Target: DUF4242 domain-containing protein, from Bacteria: MARVIVERAFDQPASFADIQAREDQFAWCLEQHRVKFIRSYFSKDRRRMICEYEAPDAETVREVQRTASMPFERIWTAEAFEWE

Starting antibody, heavy-chain (HC) and light-chain (LC) variable domains, each numbered sequentially: VH: EVQLVESGPALVKPTQTLTLTCSFSGFSLSTVGMQLSWIRQPPGKALEWLALIEDNVYDEYITYSSSLKTRLTISKDTSKSQVVLTMTNMDPVDTATYYCARRNLGNITLNGAFDLWGRGTLVTVSS VL: QPVLTQPPSASGTPGQRVTISCSGSSSFPPYFDASWYQQVPGTAPKLLIYGNTDRPSGVPDRFSGSKSATSASLAISGLQSEDEADYYCAALDGSKPGHVVFGGGTKLTVL

Computed backbone of the complex, before any changes:
């Protein structure tokens, strides 16, 4: 399992509720592919979003995003670091 | 204004390769979530989806109708606001009006619907 | 490949309510979102309903959509002569990302 980052951009301001509803509608797909939503950061102008997932790899997350028709700019595998 | 305009030959002979161009204006295909598809309709018959292209700065996705994938190629002309469809080995049964249509995944509420269509171009395949 | 089945024809008289069904085959997921397109003869299709129930700007509220498990429905209340057209449902094929299936179309006649 890896940490996977999804970068999103929206042509016009988007609603978090609408994005959440679409992902909930495809919760079956996330579960089937062992993709787990962790958190997101949504810009104040509602035009950019960073989503974090736990998943087997970035390609699995890309496939799930396409199945759910979710817009993404790019998807990559990350390692998390914290200051002590 | 936002538009899609299809162009290509009105007549093609059997076995020839068809090349269709979709010229678009008023939006950018490099916008995240922006997709263009080709859809055809034989005279008096139903709509049939053919192919899709999504191509932003970092990611490209191209996919084809399973039954026609060996005959289809879709590409973007990077120097122009155009998407090109090529279909090989044309047959009289491929006679149809060919449409270009847009999906904007960046508009979440549309749920992948085709919100913009070109007027279509009729292609007749005949000896 | 998933199939969307529509009745080939439907009819009604002005003022009547008409419904057009769109049934997914067992190979469609029960949660697919339907869209509906109106095509007046000789013209390009026009988006009528998206997300099962929503109308684009400019579409009258006498057009409505609904959905159950693998079936969707378009309803037209207060039928008018200009509603005579072909109607197509469409949905994403959840097994092949980005793929779209259209129903066979329904020719609506206003008597």
């Amino acid at each position: 399992m890896a940490r996977v980052i999804v970068e999103r951009a929206f042509d016009q301001p988007a609603s978090f509720a609408d994005i959440q509803a679409r992902e909930d509608q495809f919760a079956w797909c996330l579960e089937q592919h062992r993709v787990k939503f962790i958190r997101s950061y949504f810009s104040k102008d509602r035009r950019r979003m960073i989503c974090e997932y736990e998943a087997p790899d970035a390609e699995t997350v890309r496939e799930v995003q396409r199945t759910a028709s979710m817009p993404f700019e790019r998807i990559w595998t990350a390692e998390a670091f914290e200051w002590e | 204004e936002v538009q899609l305009v299809e162009s290509g030959p009105a007549l093609v002979k059997p076995t020839q390769t068809l090349t269709l161009t979709c010229s678009f204006s008023g939006f950018s295909l490099s916008t995240v979530g922006m997709q263009l598809s080709w859809i055809r309709q034989p005279p008096g018959k139903a709509l049939e989806w053919l192919a899709l292209i999504e191509d932003n700065v970092y990611d490209e996705y191209i996919t084809y109708s399973s039954s026609l994938k060996t005959r289809l190629t879709i590409s973007k002309d990077t120097s122009k606001s155009q998407v090109v469809l090529t279909m090989t080995n044309m047959d009289p049964v491929d006679t149809a009006t060919y449409y270009c249509a847009r999906r904007n995944l960046g508009n979440i509420t549309l749920n992948g619907a085709f919100d913009l269509w070109g007027r279509g171009t009729l292609v007749t395949v005949s000896s | 490949q998933p199939v969307l089945t529509q009745p080939p024809s439907a009819s009604g008289t002005p003022g009547q309510r008409v419904t057009i069904s769109c049934s997914g085959s067992s190979s469609f997921p029960p949660y697919f979102d339907a869209s509906w397109y109106q095509q007046v003869p000789g013209t390009a299709p026009k988006l009528l309903i998206y997300g099962n129930t929503d109308r684009p700007s400019g579409v009258p509220d006498r057009f409505s959509g609904s959905k159950s498990a693998t079936s969707a429905s378009l309803a037209i209340s207060g039928l008018q002569s200009e509603d005579e057209a072909d109607y197509y449902c469409a949905a994403l094929d959840g097994s092949k990302p980005g793929h779209v299936v259209f129903g066979g179309g329904t020719k609506l006649t206003v008597l």

Every structure, contact and binding effect described here is computed; none has been measured in a laboratory.

Step 1 makes two changes to the starting design, HC G33L in CDR-H1 and LC G94R in CDR-L3. Predicted affinity decreases sharply, and the starting design remains the incumbent. HC Gly33 only grazes target Pro71, whereas Leu33 packs against target Pro71 and Phe72. LC Gly94 has little more than a brush with target Thr67; Arg94 hydrogen-bonds to target Ser69 and to the backbone of target Thr67, and lies against target Phe26. It also comes close to target Arg22, and repulsion between the two positive charges may outweigh these gains. Elsewhere, HC Asp59 loses its packing on target Phe72, and HC Leu105 its packing on target Ser69.

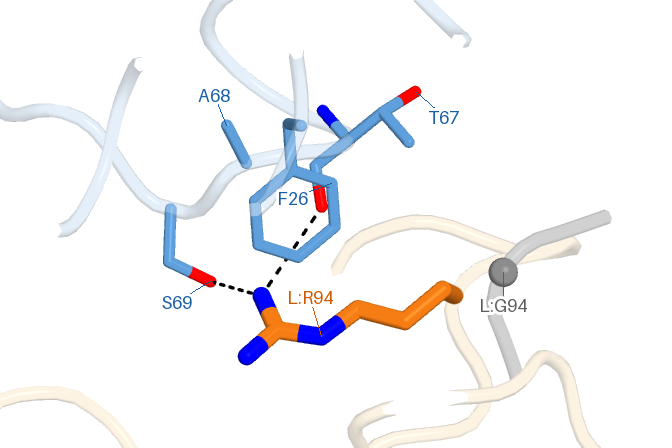
LC G94R beside target Phe26, Thr67, Ala68 and Ser69, with the old side chain in gray, the new one in orange and the target in blue. Dashes in these pictures mark polar contacts in a single prediction; a bond that most other predictions lack is treated as absent in the text.

Step 2 combines HC E60D in CDR-H2 with LC L92I in CDR-L3. The pair is disfavored by the calculation, and the incumbent stays. HC Glu60 sits at the margin near target Arg66, and the shorter Asp60 has no steady contact. LC residue 92 touches target Ser69 only lightly, as Leu or as Ile. The clearer losses are at neighboring positions: HC Tyr58 no longer packs on target Glu73, and HC Asp59 gives up its salt bridge with target Arg66 and its packing on target Phe72. A weakened charge pairing probably contributes, though which change disturbs it is unclear.

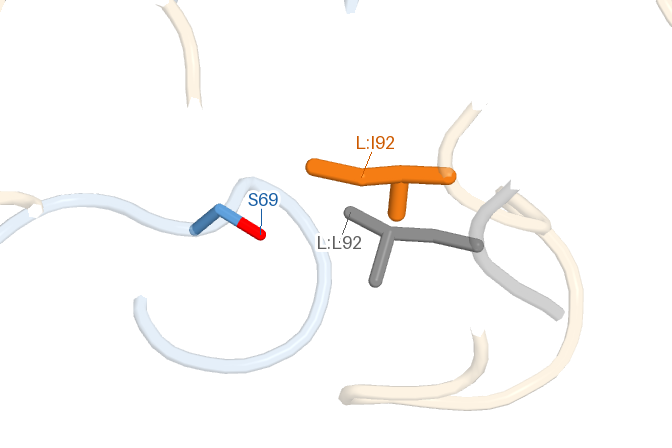
LC L92I beside target Ser69.

Step 3 changes HC V32S in CDR-H1 and HC F114L in CDR-H3. Predicted affinity is essentially unchanged, so the incumbent is kept. HC Val32 packs on target Ala9, Pro71, Phe72 and Glu73; Ser32 keeps only Ala9, adding a hydrogen bond to its backbone. HC residue 114 has no steady target contact before or after. New contacts arise nearby, with HC Asn56 hydrogen-bonding to the backbone of target Glu73 and HC Leu105 reaching target Pro71. These may offset the lost nonpolar packing.

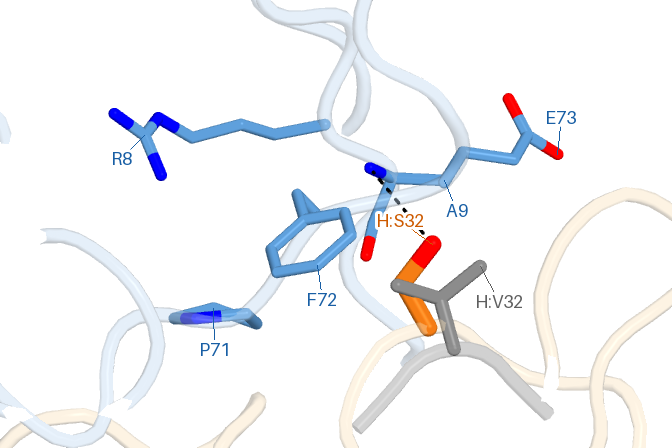
HC V32S beside target Arg8, Ala9, Pro71, Phe72 and Glu73.

Step 4 places HC I108D in CDR-H3 and LC D33I in CDR-L1. The double change is predicted to bind much more weakly, and the incumbent stands. HC Ile108 packs on target Phe10, Asp18, Ile19 and Pro71, while its backbone hydrogen-bonds to target Arg22. LC Asp33 hydrogen-bonds to target Gln25. The model settles on no reliable placement for the variant, so its new contacts cannot be read. A plausible cause is the negative charge at HC 108, which suits neither the nonpolar neighbors nor target Asp18.

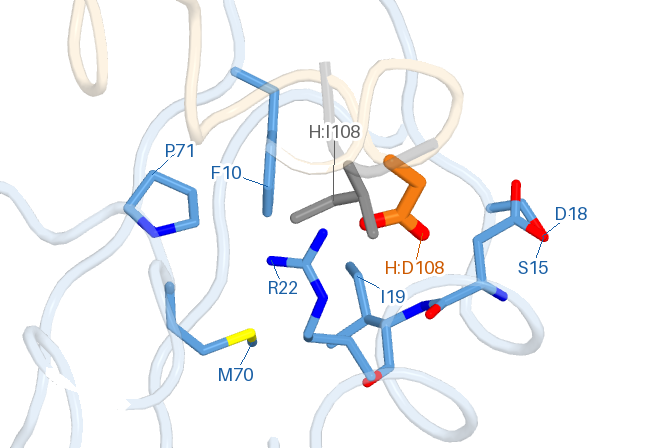
HC I108D laid onto the earlier design's pose, beside target Phe10, Ser15, Asp18, Ile19, Arg22, Met70 and Pro71.

Step 5 brings together HC Y58Q in CDR-H2, HC T109E in CDR-H3 and LC P97Y in CDR-L3. Together they are strongly disfavored by the calculation, and the incumbent is retained. HC Tyr58 packs on target Glu73 and Arg74; Gln58 keeps Arg74 and gains hydrogen bonds to target Arg62 and the backbone of target Ile75. LC Tyr97 still packs on target Arg66 but loses the Thr67 contact that Pro97 makes. HC Thr109 lies near target Asp18, so Glu109 sets two negative charges close together, a likely penalty. The separate effects are not resolved.

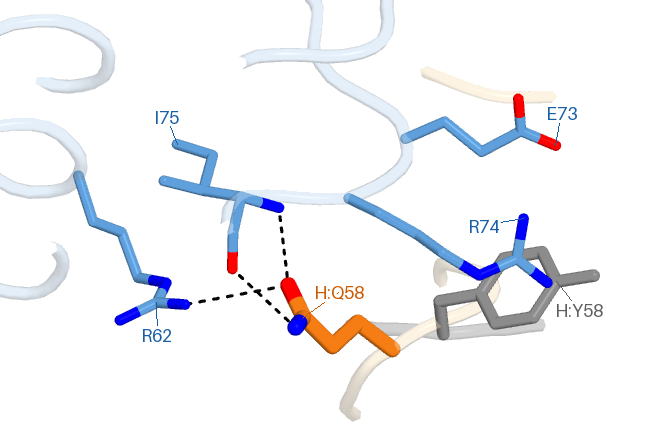
HC Y58Q beside target Arg62, Glu73, Arg74 and Ile75.

Step 6 pairs HC E60Q in CDR-H2 with HC T109R in CDR-H3. The combination is expected to enhance affinity and becomes the incumbent. HC Gln60 touches target Arg66 as lightly as Glu60 does. At HC 109, a marginal Thr gives way to an Arg that packs on target Asp18 and forms a salt bridge with it. This pairing of opposite charges is the likeliest source of the gain, although the changes are not tested apart. HC Leu105 also picks up packing on target Pro71.

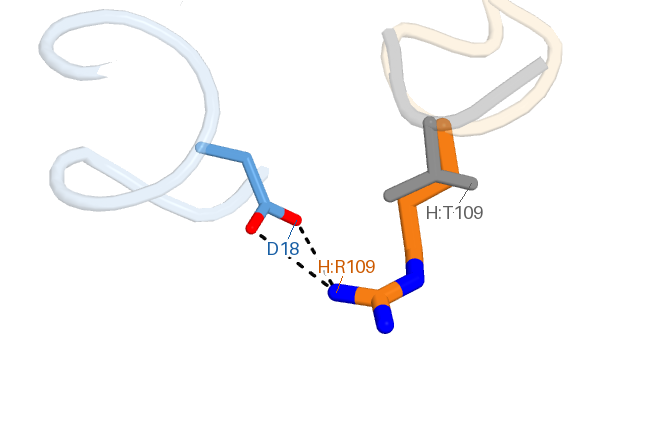
HC T109R beside target Asp18.

Step 7 tests HC L105R in CDR-H3 with LC G94R in CDR-L3. Predicted affinity decreases, leaving the incumbent in place. HC Leu105 packs on target Ser69 and Pro71; Arg105 keeps Ser69 and hydrogen-bonds to the backbone of target Met70, but gives up Pro71. LC Arg94 packs on target Phe26 and Trp28 and hydrogen-bonds to the backbone of target Gln25. Several contacts appear elsewhere in CDR-H3, yet HC Val32 loses target Ala9, Pro71 and Phe72. That loss of nonpolar contact may explain the result; the new hydrogen bonds do not.

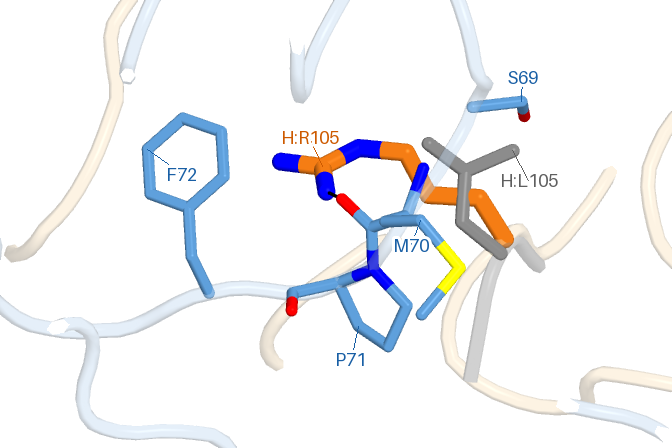
HC L105R beside target Ser69, Met70, Pro71 and Phe72.

Step 8 introduces HC N104L and HC I108M, both in CDR-H3. The calculation predicts weaker binding, and the incumbent holds. HC Asn104 hydrogen-bonds to target Asp11, while Leu104 can only pack there. HC Met108 retains the backbone hydrogen bond to target Arg22 and packing on target Phe10, Ile19 and Pro71; it gains Arg22 and Met70 but loses Asp18. HC Val32 also leaves target Pro71. Replacing a polar partner of a charged residue with a nonpolar one is a reasonable explanation, but I108M may share the blame.

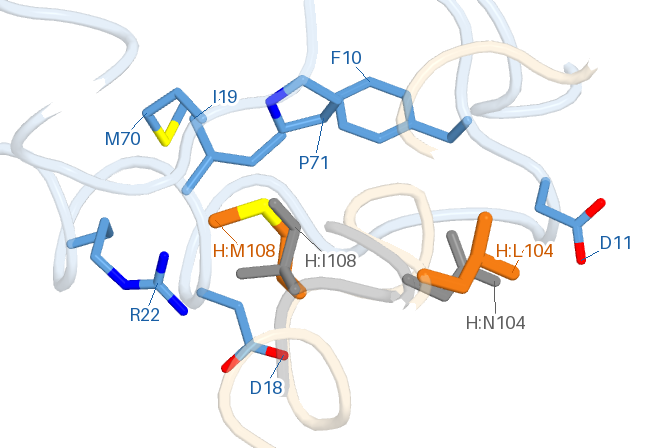
HC N104L and I108M beside target Phe10, Asp11, Asp18, Ile19, Arg22, Met70 and Pro71.

Step 9 joins HC L105Y and HC N111G, in CDR-H3, with LC G94N in CDR-L3. The set is predicted to boost binding and is carried forward as the incumbent. HC Tyr105 packs on target Ser69, Met70 and Pro71, one residue more than Leu105. LC Asn94 packs on target Phe26 and Trp28, where Gly94 offers only slight contact. HC Gly111 gives up the hydrogen bond and packing that Asn111 has with target Arg22. HC Ile108 gains target Arg22 and Met70 but loses Phe10, and HC Val32 loses Ala9. The larger side chains at HC 105 and LC 94 probably repay the losses.

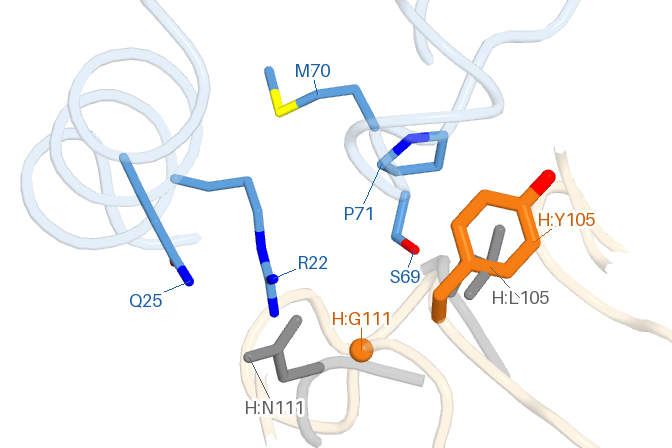
HC L105Y and N111G beside target Arg22, Gln25, Ser69, Met70 and Pro71.

Step 10 applies HC Y61F in CDR-H2 with LC Y31N and LC F32V in CDR-L1. Binding is predicted to stay about level, and the incumbent is not replaced. HC Phe61 packs on target Arg66 just as Tyr61 does, so the hydroxyl appears dispensable. LC Tyr31 packs on target Trp28, whereas Asn31 packs on target Gln25; the backbone hydrogen bond to Gln25 persists. LC residue 32 barely meets Gln25 in either form. HC Val32 regains target Ala9.

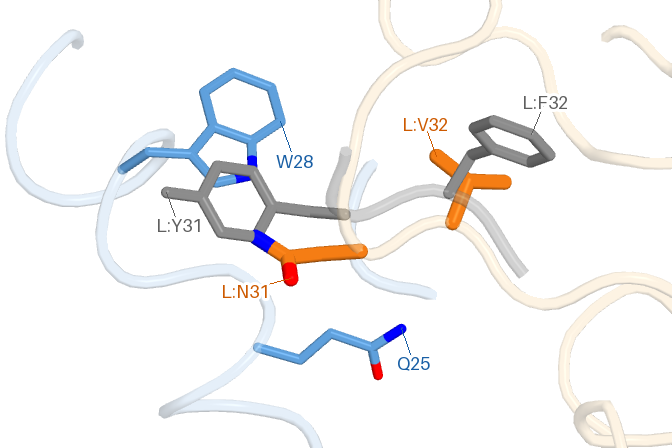
LC Y31N and F32V beside target Gln25 and Trp28.

Step 11 alters HC D59E in CDR-H2, HC G106D in CDR-H3 and LC D33S in CDR-L1. Predicted affinity falls steeply, and the incumbent remains. Before the changes, HC Asp59 forms salt bridges with target Arg62 and Arg66 and packs on Phe72; HC Gly106 lies near target Phe10 and Pro71; LC Asp33 bridges to target Arg22 and hydrogen-bonds to Gln25. The modelled variant has no dependable pose, so no replacement contacts can be described. Loss of the LC 33 charge is one possible cause among three changes.

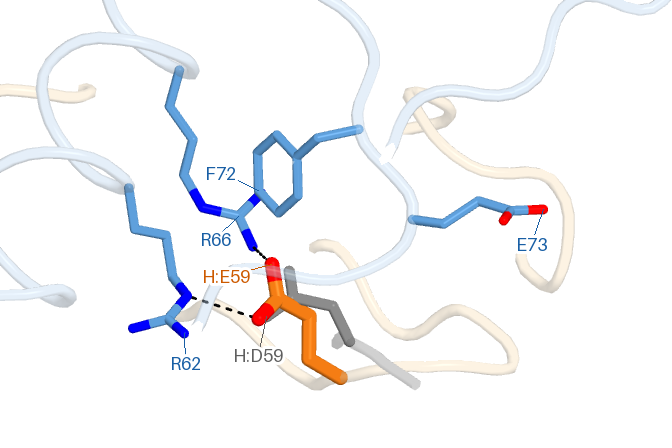
HC D59E beside target Arg62, Arg66, Phe72 and Glu73.

Step 12 carries HC N56T and HC Y58P in CDR-H2, plus HC G111F in CDR-H3. The trio is predicted to diminish binding greatly, and the incumbent is unchanged. HC Asn56 hydrogen-bonds to the backbone of target Phe72 and Glu73; Thr56 makes no steady contact. HC Pro58 merely grazes Glu73, losing the packing of Tyr58 on Glu73 and Arg74. HC Phe111 does pack on target Arg22, Phe26 and Ser69, but HC Asp59 loses its contacts with Arg66 and Phe72. The added aromatic contact apparently cannot compensate for the damage around CDR-H2.

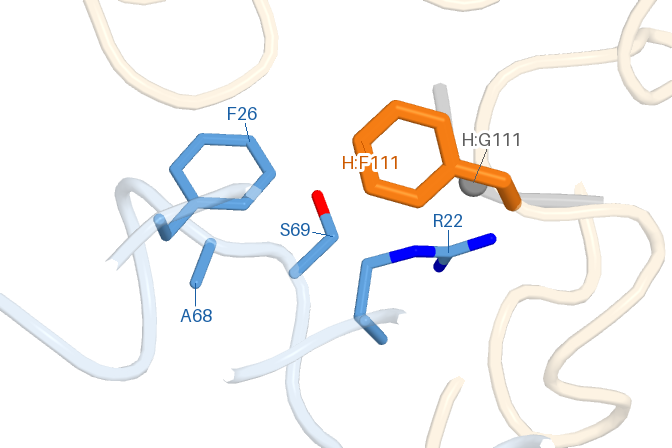
HC G111F beside target Arg22, Phe26, Ala68 and Ser69.

Step 13 substitutes HC Y105V in CDR-H3 and LC N94V in CDR-L3. This version is expected to reduce affinity, so the incumbent persists. HC Val105 holds on to target Ser69 but not Met70 or Pro71, which Tyr105 also covers. LC Val94 packs on target Phe26 and Trp28 just as Asn94 does. HC Asn56 loses its hydrogen bond to the Phe72 backbone, and HC Asp59 its salt bridge with Arg62. The smaller side chain at HC 105 is the more likely culprit.

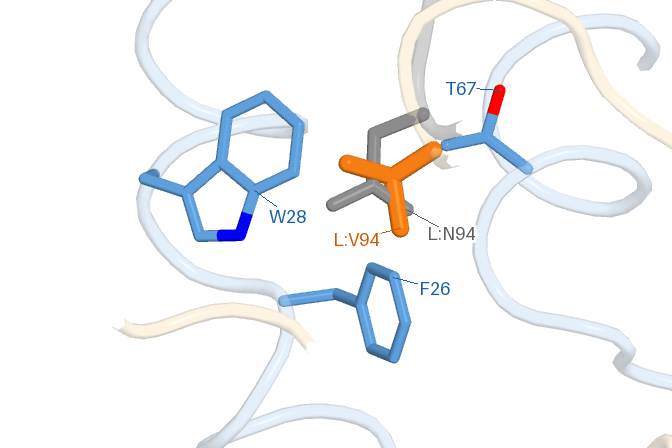
LC N94V beside target Phe26, Trp28 and Thr67.

Step 14 sets HC V32T in CDR-H1 alongside LC D33I in CDR-L1. The calculation strongly disfavors the pair, and the incumbent is kept. HC Thr32 packs on target Pro71, Phe72 and Glu73, exactly as Val32 does. LC Ile33 packs on target Arg22, Gln25 and Phe26 but cannot reproduce Asp33's salt bridge with Arg22 or hydrogen bond to Gln25. The hydrogen bond from HC Arg103 to target Ser69 also disappears. Loss of the negative charge opposite Arg22 is the most likely reason.

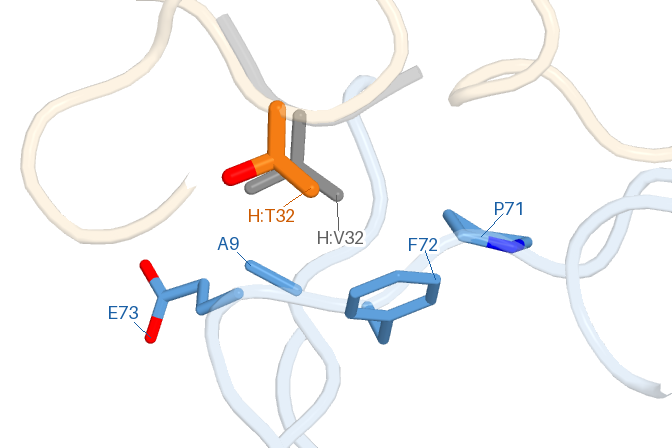
HC V32T beside target Ala9, Pro71, Phe72 and Glu73.

Step 15 exchanges HC Y58W and HC D59I, adjacent in CDR-H2. Much weaker binding is predicted, and the incumbent is not displaced. HC Trp58 keeps the packing of Tyr58 on target Glu73 and Arg74 and adds a hydrogen bond to Glu73. HC Ile59 still packs on target Phe72 but loses both salt bridges, with Arg62 and Arg66. HC Asn56 also drops its hydrogen bond to the Phe72 backbone. The missing negative charge probably matters most, though Trp58 is not cleared.

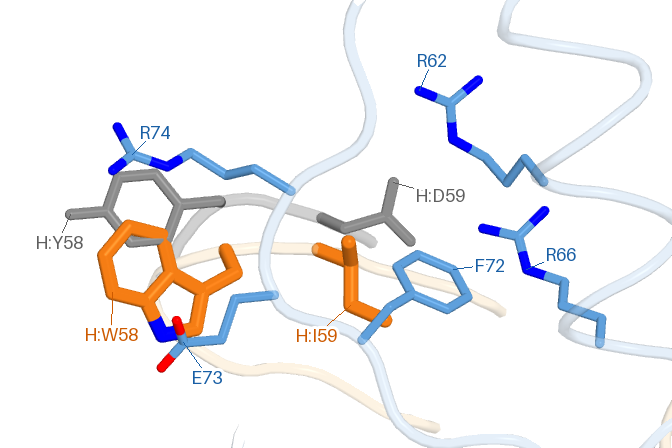
HC Y58W and D59I beside target Arg62, Arg66, Phe72, Glu73 and Arg74.

The best design overall is the one from step 9, which carries HC E60Q, L105Y, T109R and N111G with LC G94N: VH: EVQLVESGPALVKPTQTLTLTCSFSGFSLSTVGMQLSWIRQPPGKALEWLALIEDNVYDQYITYSSSLKTRLTISKDTSKSQVVLTMTNMDPVDTATYYCARRNYGNIRLGGAFDLWGRGTLVTVSS VL: QPVLTQPPSASGTPGQRVTISCSGSSSFPPYFDASWYQQVPGTAPKLLIYGNTDRPSGVPDRFSGSKSATSASLAISGLQSEDEADYYCAALDNSKPGHVVFGGGTKLTVL

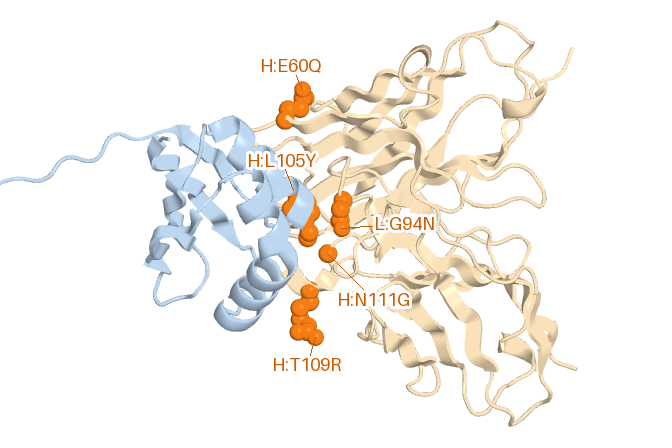
The whole final complex, with the target in pale blue, the binder in pale orange and the side chains that differ from the start as orange spheres.

The predictions favor a binder that matches this target's charges and covers its nonpolar patches. Acidic side chains suit HC 59, facing target Arg62 and Arg66, and LC 33, facing Arg22; every replacement tried at either position accompanies a large predicted loss, even Glu at HC 59. A basic side chain at HC 109 suits target Asp18, where an acidic one is best avoided. HC 105 favors a broad aromatic over target Ser69, Met70 and Pro71, and HC 108 favors Ile. At HC 56 and 58, Asn and Tyr remain the favored choices. LC 94 accepts a modest side chain such as Asn, while Arg there appears only in weaker designs. HC 32 and 61 and LC 31 look more tolerant. Because every step combines changes, these are leanings rather than isolated effects, and added contacts alone do not ensure stronger predicted binding.